A nanobody against a gammaproteobacterial cytochrome c

A tryptophan in a loop of cytochrome c from Gammaproteobacteria marked the site examined here, together with a phenylalanine, a histidine and neighbouring stretches of helix. The structures were modelled, and every binding effect drawn from them was a prediction rather than a measurement.

Target sequence: MQKTVLSITLLASLFGVVAEANSMPDPYAEPAAAIQARQGVHRLMGASLMDAGAIATGKKPWNGFTMLNRVDSLAGLSIIYNDFFFVPDSFTESKASDDLLERKEEFQSRSKALKNATLGLRLAVRNHDGNSSMKAVVTTIQACNACHQSFMKPATRLILPLPDAPAGH

Starting nanobody, numbered sequentially along its chain: QVQLVESGGGLVQAGDSLRLSCAASGRTFSTDDLGWFRQAPGKERERVASISGDGDETDYADSVKGRFTISRDNAKRTLYLQMNTLKPEDTAVYYCAAFGPMFKMYWGQGTQVTVSS

Predicted starting complex, target first:
């Protein structure tokens, strides 16, 4: 009787833990969780880009190892950011323009262009390619702005400023 | 403007050690990242090692990890590369480089390292 009671108590505790873990929202499957996840990822992408820009332009002290960390983070965040836009029904609540659902293919194309720009920036910085790195910063900002221009409501639209292009003259 | 001048290259035997130096003159030394790059005949230039301005952070290409050590002496405005257990595959022109704000790169003229088998 004691051994049977102990075994039942132990199994109930394990099932309680498993049941609690299974109740957590899955941002890869559930729309409200996906919306919250991509908003968080988007904020971190903005923070990474702003810090990289400040280092690159001398507003913060130069450190190429920190620069690489920021552009690596930006690239990784851009990859998972796209995943949260493929969750069904995740477009029902957003600060994005009302026609986002009707232009889903265009939105996904711009999101992939941003991802590709961040991957190019990471490669240029890792290779110590100064001209390509500055051009890739500009390309990344332009990809952000293309999405903001097309899909943010005018009252809340954010357009990031471009840094000066590397002087050729 | 920054000028970088490498020295210490030469012809050595496989298994030998060699120390490269890079003297910096001009604008800045202590705030820039510094690095060693190499280019073998017919190959693209590759990063060998890099070091942060304060010397606290270093990184190495996988092919040289455990054999090469990068260091800097900011008071002497000098970058070093200690190359141990040299292999014929290490034969290249070695370049000192500085990397800083606006992604500006400055290069030295290079020094030849030849490792005979």
């Amino acid at each position: 009787m004691q051994k049977t009671v102990l075994s039942i108590t132990l199994l109930a505790s394990l099932f309680g833990v498993v049941a609690e873990a299974n109740s957590m929202p899955d941002p890869y499957a559930e729309p409200a969780a996906a919306i919250q996840a991509r908003q968080g990822v988007h904020r971190l992408m903005g923070a990474s880009l702003m810090d990289a820009g400040a280092i690159a332009t001398g507003k913060k002290p130069w450190n190429g190892f920190t620069m690489l960390n920021r552009v690596d983070s930006l690239a990784g965040l851009s990859i998972i950011y796209n995943d949260f836009f493929f969750v069904p029904d995740s477009f029902t609540e957003s600060k994005a323009s009302d026609d986002l659902l009707e232009r889903k293919e265009e939105f996904q194309s711009r999101s992939k262009a941003l991802k590709n720009a961040t991957l190019g920036l990471r490669l240029a910085v890792r290779n110590h390619d100064g001209n390509s790195s500055m051009k890739a910063v500009v390309t990344t900002i332009q990809a952000c702005n293309a999405c903001h221009q097309s899909f943010m409501k005018p009252a809340t639209r954010l357009i990031l400023p471009l840094p000066d292009a590397p002087a050729g003259h | 403007q920054v000028q970088l001048v490498e020295s210490g290259g030469g012809l050595v035997q496989a298994g030998d050690s060699l120390r490269l130096s890079c003297a910096a003159s001009g604008r800045t030394f202590s705030t820039d990242d510094l690095g060693w790059f190499r280019q073998a005949p017919g190959k693209e230039r590759e990063r060998v090692a890099s070091i942060s301005g304060d010397g606290d952070e270093t990184d190495y290409a996988d092919s040289v990890k455990g054999r090469f050590t990068i260091s800097r002496d900011n008071a002497k405005r000098t970058l070093y590369l200690q190359m141990n257990t040299l292999k014929p595959e290490d034969t290249a022109v070695y370049y000192c480089a500085a990397f800083g704000p606006m992604f500006k790169m400055y290069w030295g003229q290079g020094t030849q390292v030849t490792v005979s088998s």

The starting design served as the current lead until a variant surpassed it. The first variant combined F99L, G100D and F103A in the binder's CDR3 loop. Phe99 had touched target Trp62 and His128, Gly100 had grazed Trp62, and Phe103 had sat in a pocket of target Ala56, Trp62, Met67, Val125, Gly130, Ser133, Met134 and Val137. The changes greatly weakened predicted binding, and no reliable pose emerged. Removing both aromatic rings probably sacrificed much nonpolar contact.

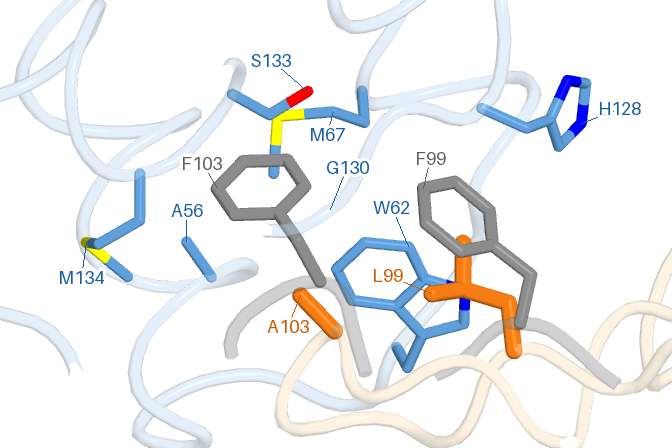
F103A and F99L, laid onto the earlier pose near target Trp62, His128 and Met134, with old side chains gray, new ones orange and target residues blue. Throughout, dashed lines are the polar contacts of just the one model drawn; the text follows the consensus of the predictions, so the two can differ.

S50M and I51L altered CDR2 residues at the fringe of target Phe65, while F103P replaced the ring in the pocket. The result was a steep decline in predicted binding, without a dependable pose. Proline, short and restrictive of the backbone, was plausibly a poor substitute for phenylalanine.

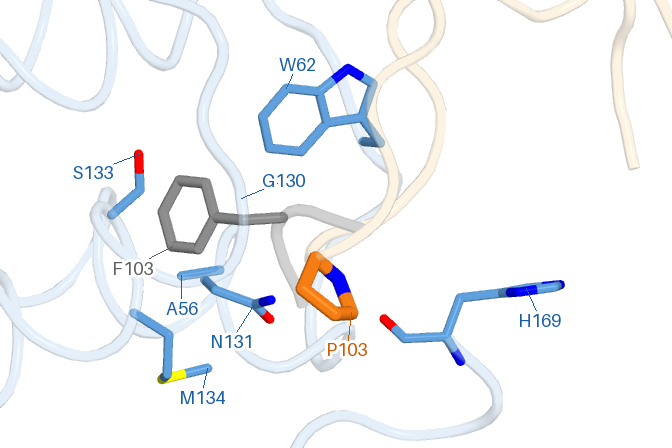
F103P with target Ala56, Trp62 and Met134.

Next came D33N, S50T and G100N. In CDR1, Asp33 had hydrogen-bonded to the backbone of target Gly64 and touched Phe65, whereas binder Ser50 and Gly100 had only brushed the target. Computed affinity decreased sharply. The binder could not be placed with confidence, so lost charge and lost glycine flexibility both remained possible causes.

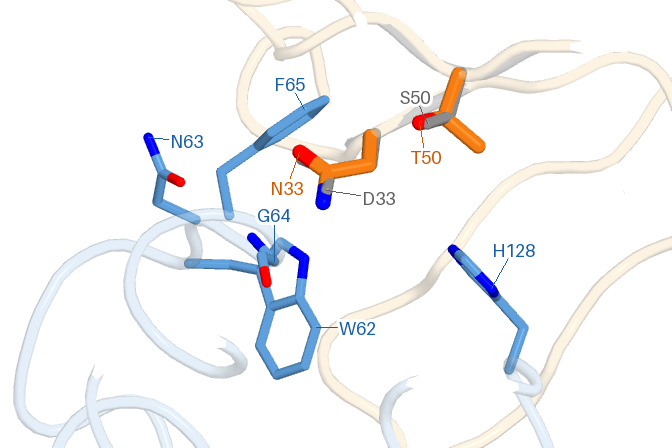
D33N and S50T, laid onto the earlier pose near target Gly64 and Phe65.

F99H replaced the ring against target Trp62 and His128, and M102F changed a CDR3 residue that touched target Thr57 and Met134 and shared a backbone hydrogen bond with Ala56. Modelled binding dropped. His99 kept Trp62 but lost His128, Phe102 exchanged Met134 for target Pro166, and binder Glu57 lost its hydrogen bond to target Asn63. A rigid ring may have fitted poorly at the pocket's edge.

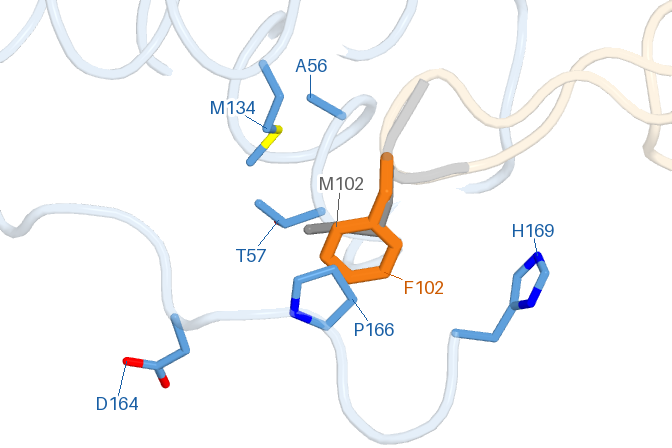
M102F with target Ala56, Thr57, Met134 and Pro166.

S50D introduced a charge near target Phe65, and F103L exchanged the pocket's aromatic occupant for an aliphatic one. Predicted binding was far down, with no trustworthy pose. Either an underfilled pocket or an acid beside a nonpolar ring could have been responsible.

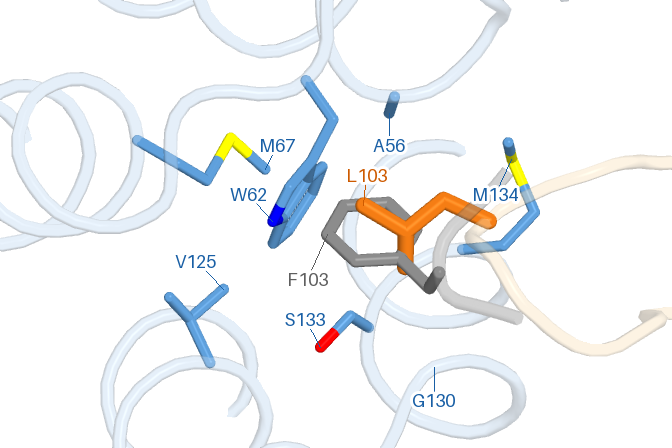
F103L with target Trp62, Met67, Val125 and Met134.

E57M and M105H replaced CDR2 Glu57, which bonded to target Asn63 and touched Phe65, and CDR3 Met105, which rested against target His128. Expected affinity declined from the current lead. Met57 retained only Phe65, while His105 hydrogen-bonded to the His128 backbone. Target Arg126 gained a salt bridge with binder Asp59 but also lay near binder Arg47. Repulsion and lost contacts may have outweighed the new bonds.

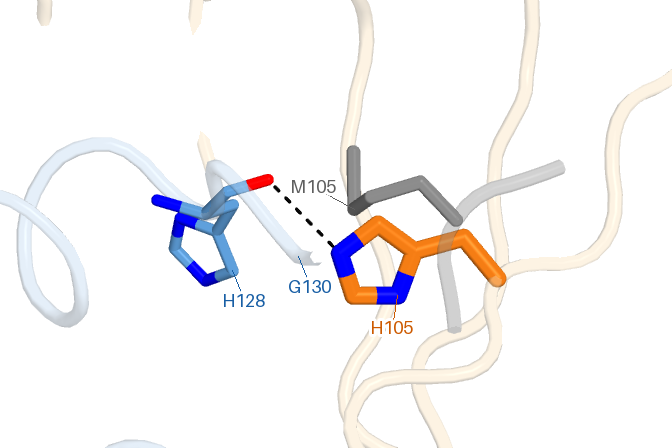
M105H with target His128 and Gly130.

M102Q and F103T put polar groups where the binder had met target Thr57, Met134 and the pocket lining. They weakened predicted binding severely, and no convincing pose was found. Threonine was probably too small and polar for this largely hydrophobic recess.

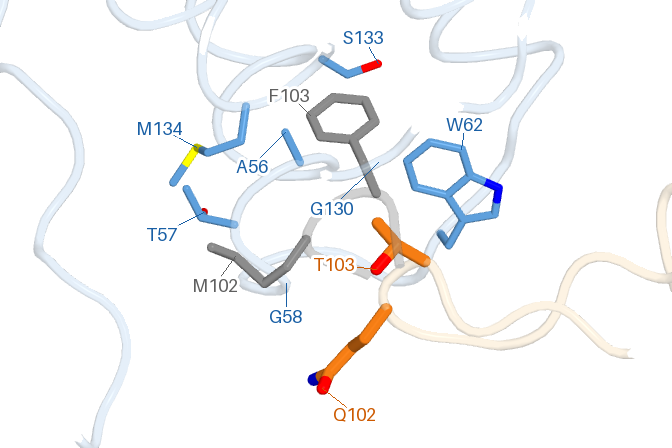
F103T and M102Q with target Ala56, Thr57, Trp62 and Met134.

Another variant joined D56S, at a CDR2 position without steady contact, to F99Q and M102G, whose original side chains reached target Trp62 and His128, and Thr57 and Met134, respectively. This brought an improvement in predicted binding, and all three changes entered the current lead. Gln99 still touched Trp62, and the backbone hydrogen bonds to Trp62 and Ala56 survived. Binder Arg47 gained contact with target His128, and binder Pro101 with target Gly58, although Glu57 lost its bond to Asn63. Glycine may have let the loop settle while preserving a bond that needed no side chain, but its contribution was not isolated.

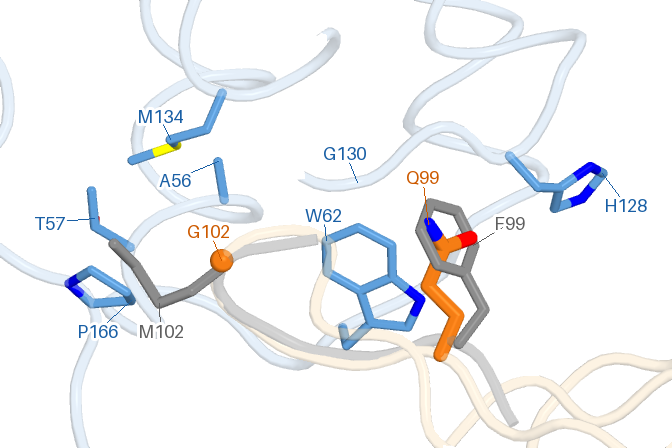
M102G and F99Q with target Ala56, Thr57, Trp62 and His128.

T28E and D33N both lay in CDR1, where Thr28 had no stable contact and Asp33 now touched target Trp62 while bonding to Gly64. Computed affinity decreased greatly. Asn33 kept the bond and reached target Leu68, but the pose shifted, bringing binder Glu57 near the like-charged target Asp72 and costing contacts with Trp62, Phe65 and His128. Aspartate may have helped to orient the binder.

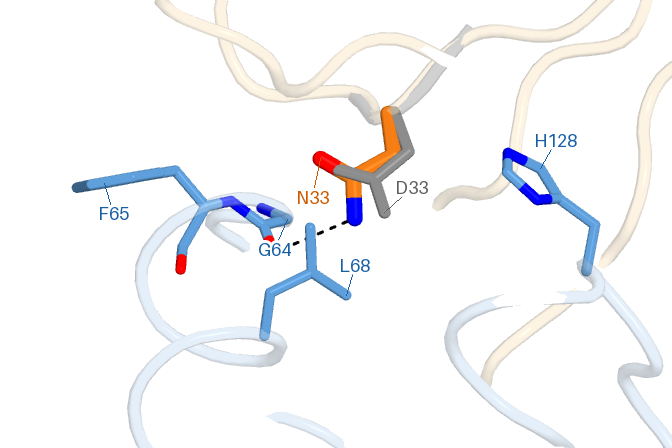
D33N near target Gly64, Phe65 and Leu68, with the old binder laid onto the new pose.

F29V and D32Y changed CDR1 residues that made no lasting contact with the target. Modelled binding rose, and both were carried into the current lead. Neither new side chain engaged the target steadily, although binder Glu57 regained target Asn63 and binder Pro101 left target Gly58. The contacts did not clearly explain the gain, which may have been indirect.

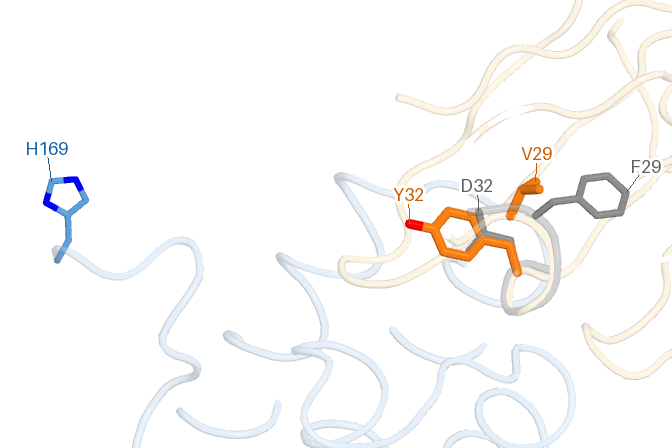
D32Y and F29V with target His169.

S52G, T58V and D59L reworked CDR2, where Ser52 and Asp59 had leaned on target Phe65 and Thr58 had skimmed it. Predicted binding was down markedly. Leu59 held the ring, but Gly52 scarcely reached it, binder Asp33 lost it, and the bond to target Asn63 disappeared. The enclosure around Phe65 had probably loosened.

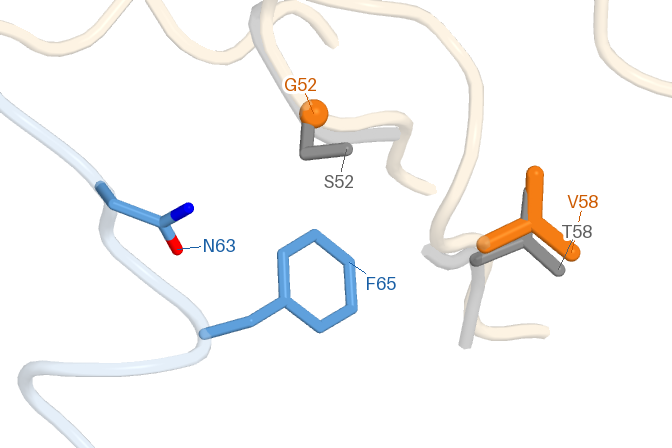
S52G and T58V with target Asn63 and Phe65.

E57N shortened the binder's partner for target Asn63, and P101N replaced the proline lying against target Trp62. Expected affinity fell far below the current lead. Asn57 touched Phe65 without bonding to Asn63, and Asn101 met target Gly58 instead of Trp62. Since an earlier variant had improved without that bond, losing proline's rigidity and packing seemed the likelier cause.

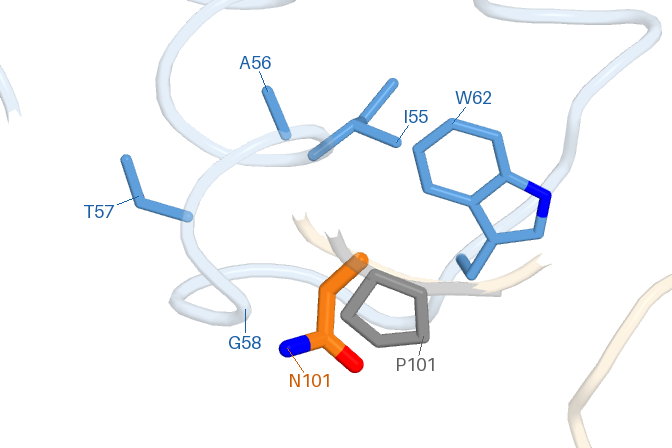
P101N with target Gly58 and Trp62.

S50E lengthened a binder side chain at the margin of target Phe65, and F103I placed a branched chain in the pocket. Together they weakened predicted binding. Glu50 hydrogen-bonded to target His128, which lost contact with binder Arg47, and Pro101 regained target Gly58. Ile103 missed target Met67, Val125 and Val137, suggesting that the new contacts could not offset a partly empty pocket.

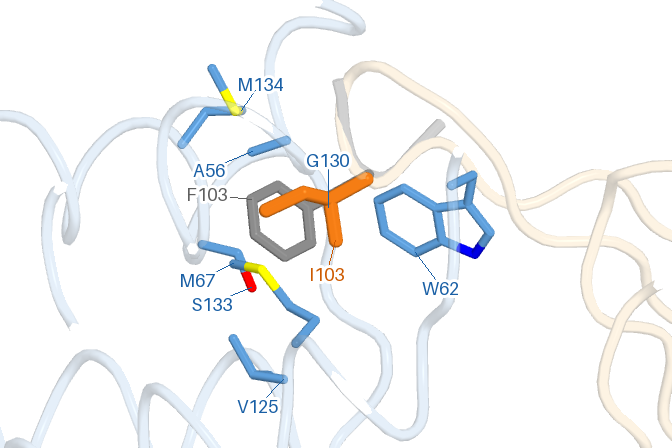
F103I with target Trp62, Met67, Val125 and Met134.

D59E, P101M and F103L altered the binder's contacts with target Phe65, Trp62 and the pocket, respectively. What followed was a large decline in predicted binding. With the pose uncertain, disruption of the CDR3 tip was only a plausible explanation.

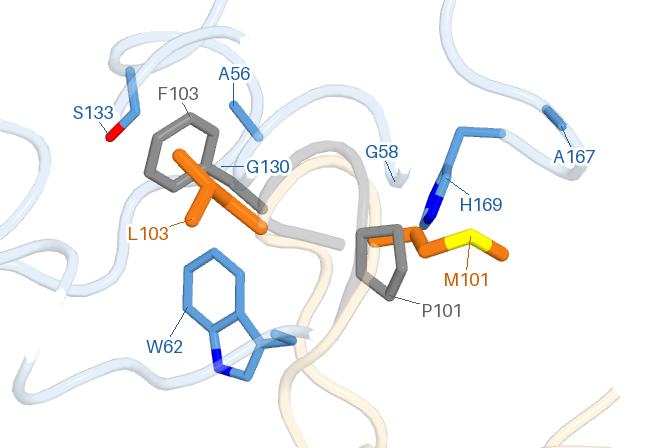
F103L and P101M with target Ala56, Gly58 and Trp62.

D33N, S52Q and T58S changed binder residues around target Phe65, including the aspartate bonded to Gly64. Computed affinity decreased substantially. The pose shifted, Asn33 lacked that bond, Gln52 reached target Leu68, and binder Glu57 lost both Asn63 and Phe65. New backbone contacts from binder Thr31 apparently did not compensate. The shift again suggested an orienting role for Asp33, though the bulkier Gln52 may have contributed.

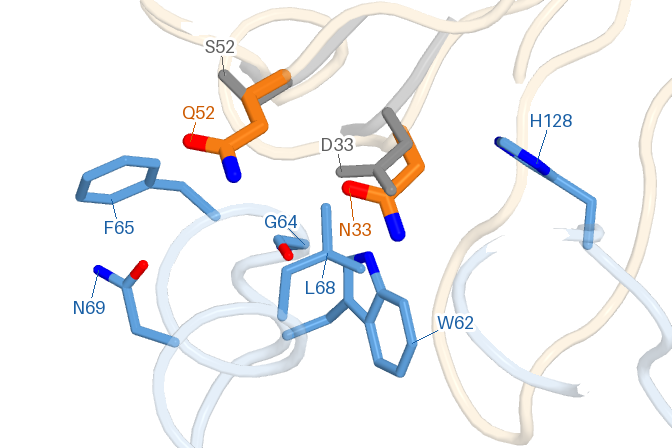
D33N and S52Q near target Gly64, Phe65 and Leu68, with the old binder laid onto the new pose.

T58A, G102L and F103L changed a marginal neighbour of target Phe65, the glycine bonded to target Ala56, and the ring in the pocket. Modelled binding dropped steeply. Leu102 kept its backbone bond and touched target Thr57, but Leu103 fell short of target Val125 and Val137, and the bond to Asn63 was lost. Incomplete filling of the pocket was again a likely cause.

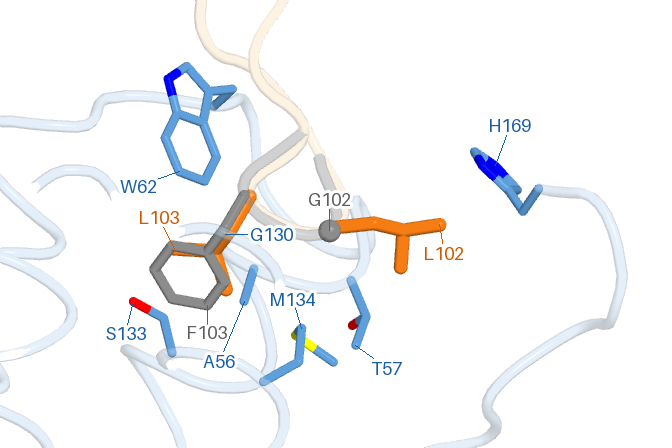
F103L and G102L with target Ala56, Thr57, Trp62 and Met134.

The best design overall carried F29V, D32Y, D56S, F99Q and M102G. It was predicted to bind far better than the starting nanobody, and its interface was modelled with confidence.

Final sequence: QVQLVESGGGLVQAGDSLRLSCAASGRTVSTYDLGWFRQAPGKERERVASISGDGSETDYADSVKGRFTISRDNAKRTLYLQMNTLKPEDTAVYYCAAQGPGFKMYWGQGTQVTVSS

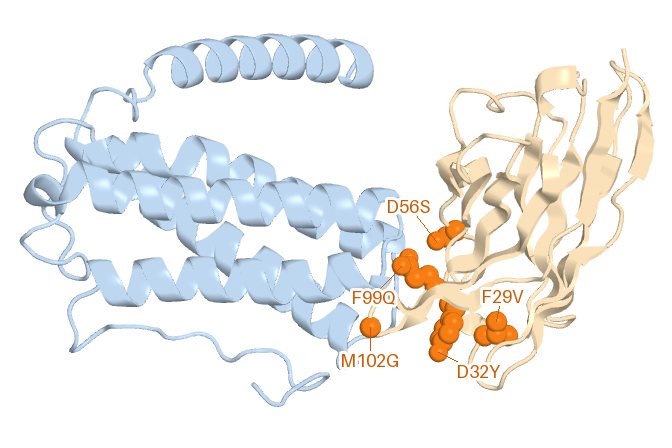
The final complex, with the target pale blue, the binder pale orange and side chains differing from the start shown as orange spheres.

Because changes always came in groups, the preferences of single positions remained inferences. Above all, the predictions favored phenylalanine at binder position 103, filling the pocket between target Trp62 and the helices; every variant with alanine, proline, threonine, leucine or isoleucine there fared worse. They also favored Pro101 against Trp62 and an unchanged Gly100. Binder positions 99 and 102 supplied backbone hydrogen bonds to target Trp62 and Ala56, and needed no large hydrophobic side chains, since glutamine and glycine served well together.

Around target Phe65, the predictions favored the binder's small Ser52 and acidic Asp33, Glu57 and Asp59, with Asp33 bonded to target Gly64. At target His128, they favored contact from the long or bulky side chains of binder Met105 and framework Phe37 and Arg47. Val29 and Tyr32 were favored as a pair in CDR1, outside the direct interface. The changes to avoid, on this computed evidence, were shrinking Phe103, turning Asp33 into asparagine, replacing Gly100 or Pro101, and loosening the binder's hold on target Phe65.